Designing a nanobody against an archaeal SWIM-type domain-containing protein

A binder at this site had to cover nonpolar side chains while accommodating the polar and charged groups among them, which are costly to take out of water without a partner. The target was a SWIM-type domain-containing protein from a Thermoprotei archaeon. Its site combined strands bearing hydrophobic, acidic and basic residues with loops of similarly mixed chemistry. All structures and outcomes described here were computed from predicted interfaces, not measured.

Target sequence: MEREACTTLSQISEDALRLALAKLRARFRGKSKAWLKRCAKRLKDVQRVDVDSWAVKGRPELGDRYPSYLVRVIDGRYRCSCHSPYRPYAAKRRRSVCSHVGSVVLYRLVKRLGGLGDA

Starting nanobody (VHH) sequence: QVQLQESGGGLVQAGGSLRLSCAASGHFFNLLVMGWFRQAPGKEREFVGAISPGGRPLSYADSVKDRFTISRDNAKNTVYLEMNNLKPEDTAVYYCAATFNPKRGVSRESSYRYWGQGTQVTVSS

Predicted starting complex, target first:
């Protein structure tokens, strides 16, 4: 039985999301409940574009100034284009994890917990 | 997937000008680092220049600095190479390249994942 095609797929997605959110909160303990909610809201906007890169659709209602954001893994660390040297004000935000990064971490956790392989 | 297609190559006299275009297909062009490379007959492919997703030139090869200008139009999914004061040594096949993550630096061929087929530029004396 193909687990993605049966009735448990949507139920697995809900359970995977709840567990992934718990893991996200544990990983980023200094982040607010509002930040976690923003990461969850962005989840549908995350798309993997390369082996170590994800695009995140911008949302003006979440405070975004650009139509898309790029999240990359460089030397084992997440980098978002809002902290990129290609964007002049990125340095002011280098010390905090943005919800674009958080949404990519959440996306990867959900995919991993849903049995779809590494994200 | 990103597909790239160069155009605008041709024959031009020394001292002349030419503008190359590279049309990109696929999603997320505005997140790509774009680069130009060239390969003269019998030589290794060499870096020409690169431009950030936001349209800021990142680097130029010393041999083309002050003569070539890279630019992009994200609404048209197109990157340009404006070449001025052309010399016979600029004769080459010019390649457009793209990557989301230039891990080894913007001047390294191995940093770029997506490549066009190339367009020939021939500069006669």
């Amino acid at each position: 039985m193909e687990r993605e095609a049966c009735t448990t797929l949507s139920q697995i997605s809900e359970d995977a999301l709840r567990l992934a959110l718990a893991k996200l909160r544990a990983r980023f303990r200094g982040k607010s409940k509002a930040w976690l909610k923003r990461c969850a809201k962005r989840l549908k906007d995350v798309q993997r574009v390369d082996v170590d890169s994800w695009a995140v659709k911008g949302r003006p209602e979440l405070g975004d100034r650009y139509p898309s954001y790029l999240v990359r893994v460089i030397d084992g660390r997440y980098r978002c284009s809002c902290h990129s040297p290609y964007r002049p004000y990125a340095a002011k935000r280098r010390r905090s994890v943005c919800s674009h990064v958080g949404s990519v971490v959440l996306y990867r956790l959900v995919k991993r917990l849903g049995g779809l392989g590494d994200a | 997937q990103v597909q790239l297609q160069e155009s605008g190559g041709g024959l031009v006299q020394a001292g002349g000008s030419l503008r190359l275009s590279c049309a990109a297909s696929g999603h997320f062009f505005n997140l790509l680092v774009m680069g130009w490379f060239r390969q003269a007959p019998g030589k290794e492919r060499e870096f020409v220049g690169a431009i950030s997703p936001g349209g800021r030139p990142l680097s130029y090869a010393d041999s083309v600095k002050d003569r070539f200008t890279i630019s992009r139009d994200n609404a048209k999914n197109t990157v340009y190479l404006e070449m001025n004061n052309l010399k016979p040594e600029d004769t080459a096949v010019y390649y457009c390249a793209a990557t989301f993550n230039p891990k080894r630096g913007v001047s390294r061929e191995s940093s770029y994942r997506y490549w066009g087929q190339g367009t020939q530029v021939t500069v006669s004396s």

Residues were numbered sequentially along each chain, not by an antibody scheme. In the starting model, the binder's CDR1 loop placed F28 against target Q47, V49 and A55, and L31 against target S68, Y69 and L70. From CDR3, F100 covered target V49 and L70, N101 rested on target R72, and K103 and R113 formed salt bridges with target D52 and D50, respectively. Each round began from the running best, initially this design.

Round 1 introduced P53I/N101P/K103F, and the modelled interface deteriorated sharply. Binder P53, in CDR2, had only grazed target Y86, whereas N101 had lain against target R72 and K103 had paired with target D52. The variant could not be placed reliably on the target. Removing a charge partner and constraining CDR3 with proline were plausible costs, but their effects could not be separated.

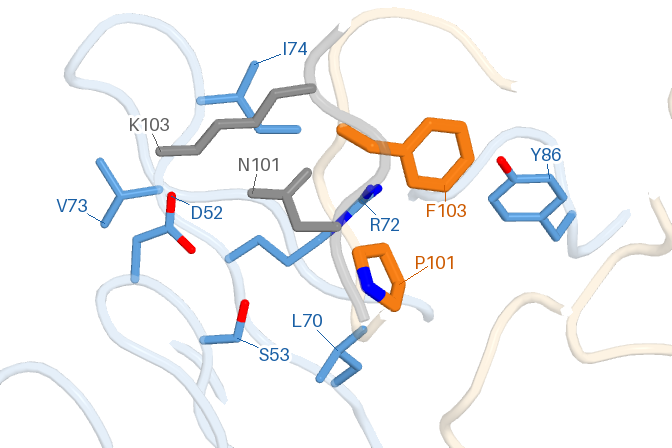
Binder N101P/K103F laid onto the earlier pose near target D52 and R72, with old side chains gray, new ones orange and target residues blue. Dashes in these pictures mark polar contacts in a single prediction; the text counts only contacts that most of the models share.

In round 2, Y114F was predicted to be tolerated, with little change either way. Binder Y114 had brushed target V49, and the phenylalanine made no lasting contact, suggesting that the hydroxyl contributed little at this peripheral CDR3 position. The mutation was not carried forward.

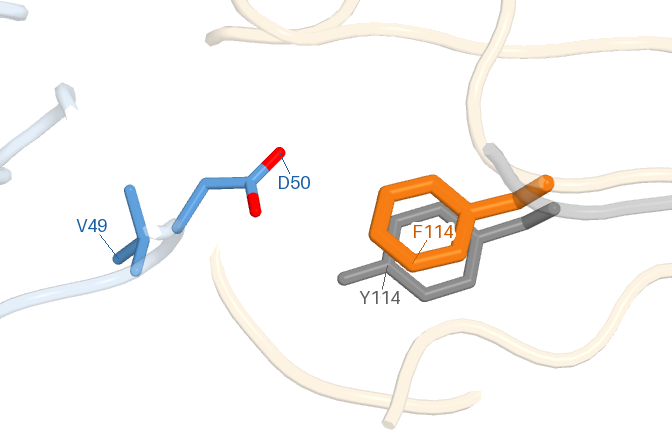
Binder Y114F beside target V49 and D50.

F28D, in round 3, was predicted to weaken binding greatly. The binder's phenyl ring had covered target Q47, V49 and A55, and with aspartate no dependable pose emerged. A short, charged side chain probably paid to shed its water on this largely nonpolar patch and gained little in return.

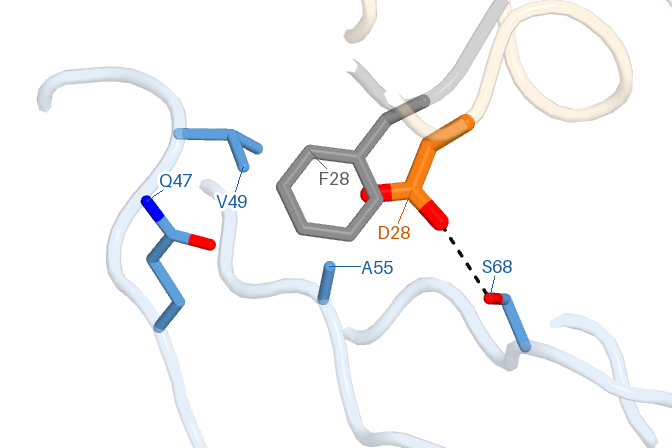
Binder F28D with target Q47, V49, A55 and S68.

Round 4 tested F100A, which left the nanobody far less likely to bind, by the model. The binder's ring had spanned target V49 and L70, and the alanine variant had no well-defined placement. A methyl group was presumably too small to cover those two hydrophobic strand residues.

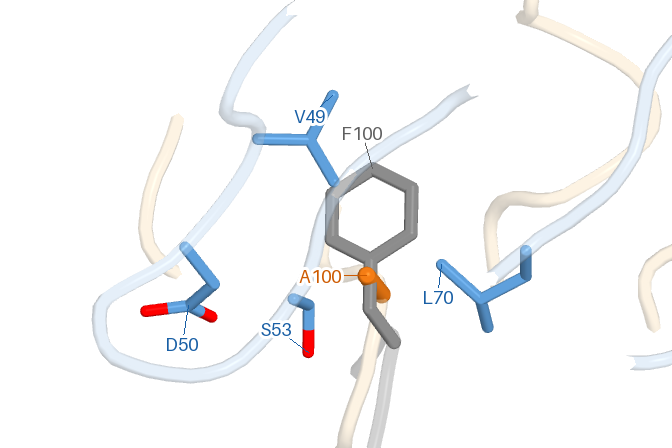
Binder F100A near target V49 and L70.

The combination L31G/F100L/R113F in round 5 was predicted to be severely damaging. It removed the binder side chain lying along target S68, Y69 and L70, replaced the ring over target V49 and L70, and took away the charge paired with target D50. The resulting pose was too uncertain to interpret, and no single mutation could be blamed.

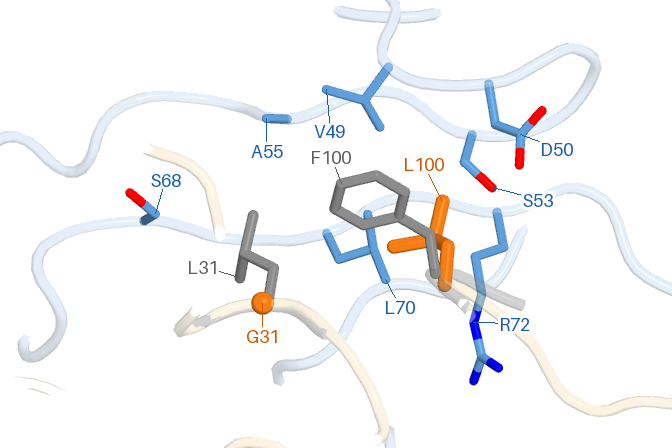
Binder L31G/F100L laid onto the earlier pose, with target V49, A55, S68 and L70.

With F28V in round 6, predicted binding stayed about the same. The smaller binder residue gave up the ring's packing and only skimmed target A55 and S68, and the nanobody shifted. Binder H27 now lay against target K57 and made a backbone hydrogen bond to target S68, while binder N30 met target P67. These gains may have offset the losses, which included the salt bridge from binder K103 to target D52 and the packing of binder R113 against target D50. The starting design remained the running best.

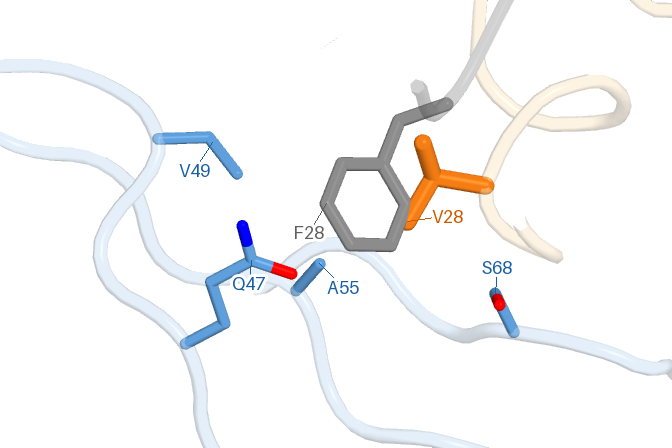
Binder F28V with target Q47, V49, A55 and S68.

Round 7 made F28W, and the modelled interface improved. Tryptophan kept the contacts with target Q47, V49 and A55, reached target S68 and formed a hydrogen bond to target Q47. Its indole offers a broader nonpolar face and an NH donor, which likely suited a hydrophobic patch with a polar rim. This variant became the running best.

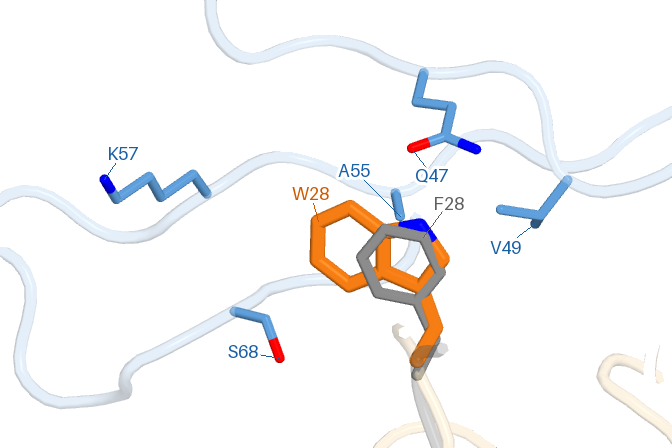
Binder F28W among target Q47, V49, A55, K57 and S68.

In round 8, H27N/G54E/N101H was predicted to strengthen binding. Binder position 27 had no persistent contact before or after. In CDR2, where G54 had hardly reached target Y86, the glutamate lay against that ring and formed a salt bridge with target R87. Binder H101 packed against and hydrogen-bonded to target R72, as N101 had done in the running best. The new charge pair was the most visible explanation, although no variant isolated it. All three mutations were carried forward.

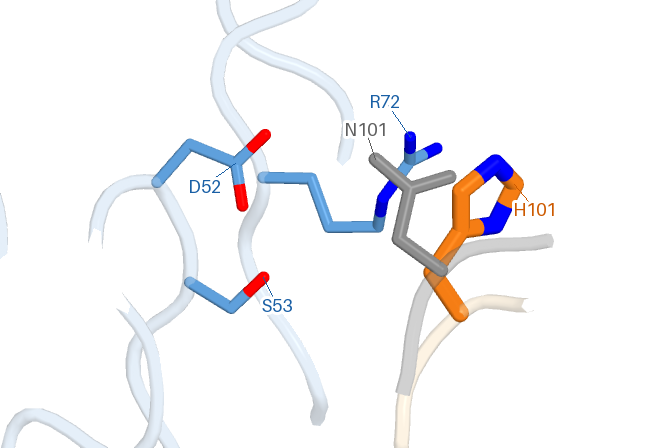
Binder N101H near target D52, S53 and R72.

N30D followed in round 9 and was predicted to be advantageous. Binder N30, in CDR1, had hydrogen-bonded to target S68; aspartate kept that interaction and also bonded to the serine's backbone. A carboxylate can accept hydrogen bonds through both oxygens, which probably matched the serine's hydroxyl and backbone NH. D30 joined the running best.

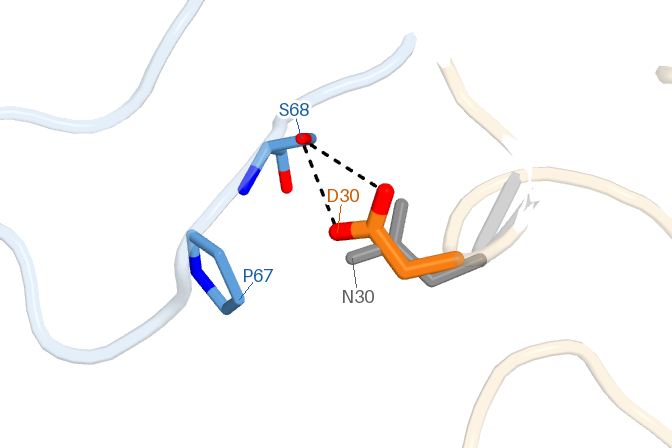
Binder N30D beside target P67 and S68.

Round 10 tried F100L alone, and the modelled interface deteriorated greatly. Leucine still touched target V49 and L70, just as phenylalanine had, so the contacts did not explain the loss. The flat ring may have fitted that surface more closely than a smaller, branched side chain could.

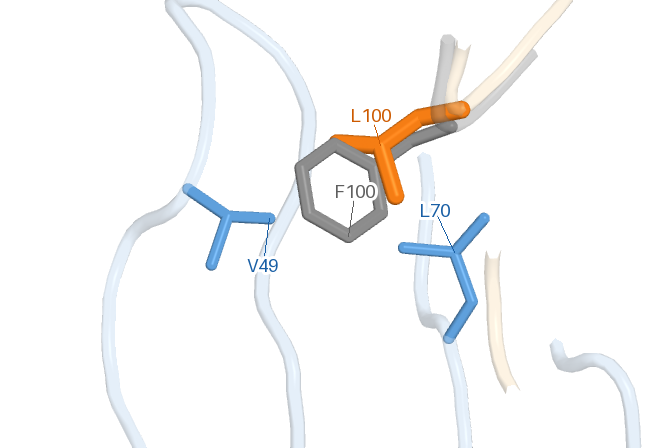
Binder F100L against target V49 and L70.

After D30P in round 11, the nanobody was less likely to bind, by the model. Proline rested against target P67, but the aspartate's hydrogen bonds to target S68 were gone. The nonpolar contact apparently did not repay that loss, and D30 stayed.

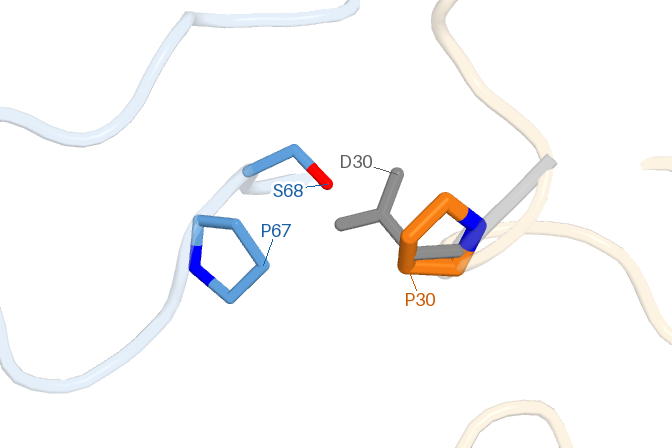
Binder D30P with target P67 and S68.

Round 12 combined W28F/D30G/F100L and was predicted to weaken binding severely. The binder lost the indole that bonded to target Q47, the carboxylate that held target S68 and the ring over target V49 and L70, and no trustworthy pose was found. F100L had been very damaging alone in the model, so the share of the other two mutations was unclear.

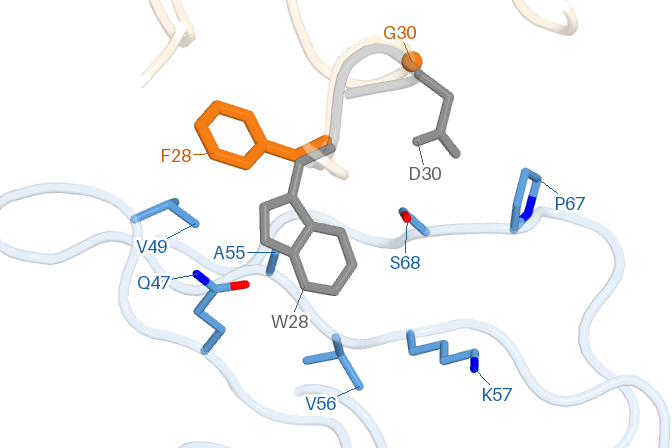
Binder W28F/D30G near target Q47, A55, K57, P67 and S68.

L31R/S52Q/F100Y, in round 13, made binding much less likely in the model. Binder L31 had nestled against target A55, S68, Y69 and L70, binder S52 against target Y86, and binder F100 against target V49 and L70. The variant's position on the target was unresolved. An added charge or hydroxyl may have disturbed the nonpolar packing, or the longer glutamine may have crowded CDR2, but none was tested alone.

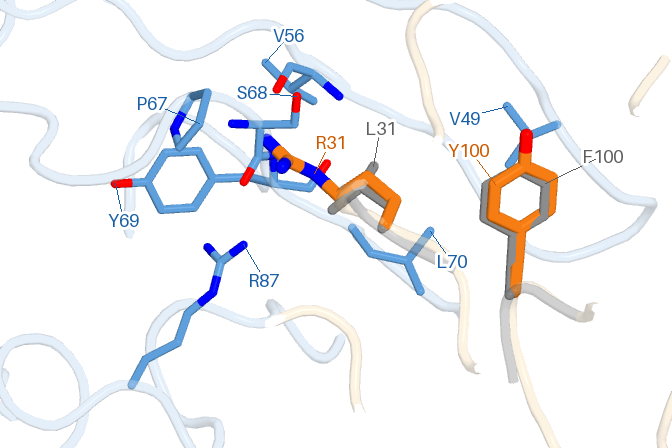
Binder L31R/F100Y laid onto the earlier pose, with target V49, S68, Y69 and L70.

In round 14, D30L was predicted to be damaging. Like proline, leucine traded the hydrogen bonds with target S68 for contact with target P67. The similar result from two differently shaped residues pointed to the missing polar interactions as the likely cause.

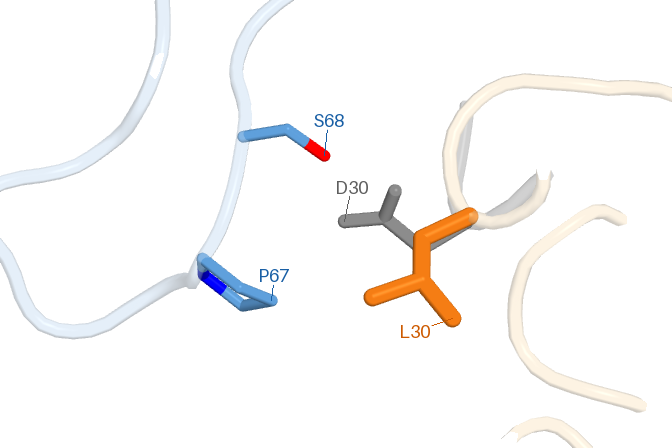
Binder D30L next to target P67 and S68.

Round 15 introduced H101L, and the modelled interface deteriorated. Leucine still lay against target R72 but could not hydrogen-bond to it. Elsewhere, binder S52 and E54 lost their packing against target Y86 and R87, respectively, and binder K103 lost its salt bridge with target D52. The bond to R72, which both asparagine and histidine could make, may have helped seat the wider interface.

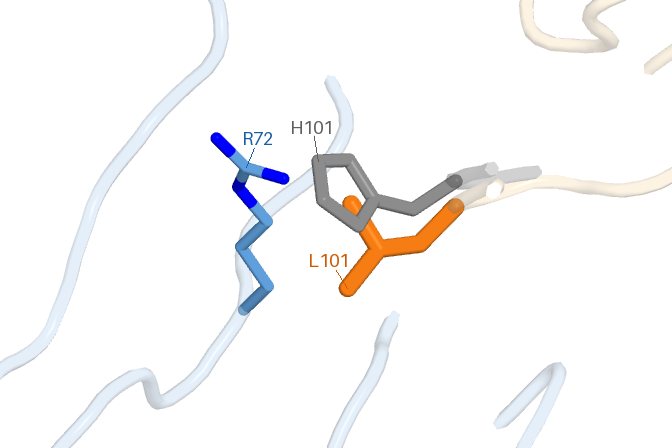
Binder H101L beside target R72.

The best design overall came from round 9 and carried H27N/F28W/N30D/G54E/N101H. Its interface was confidently predicted, and by the model it was far more likely to bind than the starting nanobody.

Final sequence: QVQLQESGGGLVQAGGSLRLSCAASGNWFDLLVMGWFRQAPGKEREFVGAISPEGRPLSYADSVKDRFTISRDNAKNTVYLEMNNLKPEDTAVYYCAATFHPKRGVSRESSYRYWGQGTQVTVSS

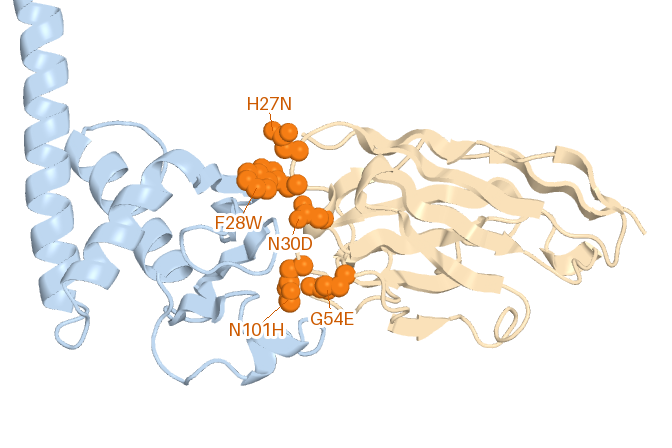
The whole final complex, with the target pale blue, the binder pale orange and side chains that differ from the start as orange spheres.

The predictions favored a binder that covered the target's strands with large hydrophobic side chains. That meant phenylalanine at binder position 100, over target V49 and L70, and tryptophan at 28, over target A55 and bonded to target Q47. Binder L31 packed alongside, although it was never changed alone. Around these, the model preferred hydrogen-bonding partners: aspartate at binder position 30 for target S68, and a polar residue such as histidine at 101 for target R72. Salt bridges from binder E54, K103 and R113 to target R87, D52 and D50, respectively, and CDR2 packing around target Y86 completed the interface, with their separate contributions untested. The changes to avoid, by these predictions, were aspartate at binder position 28, smaller aliphatic residues at 100, and nonpolar replacements at 30 or 101.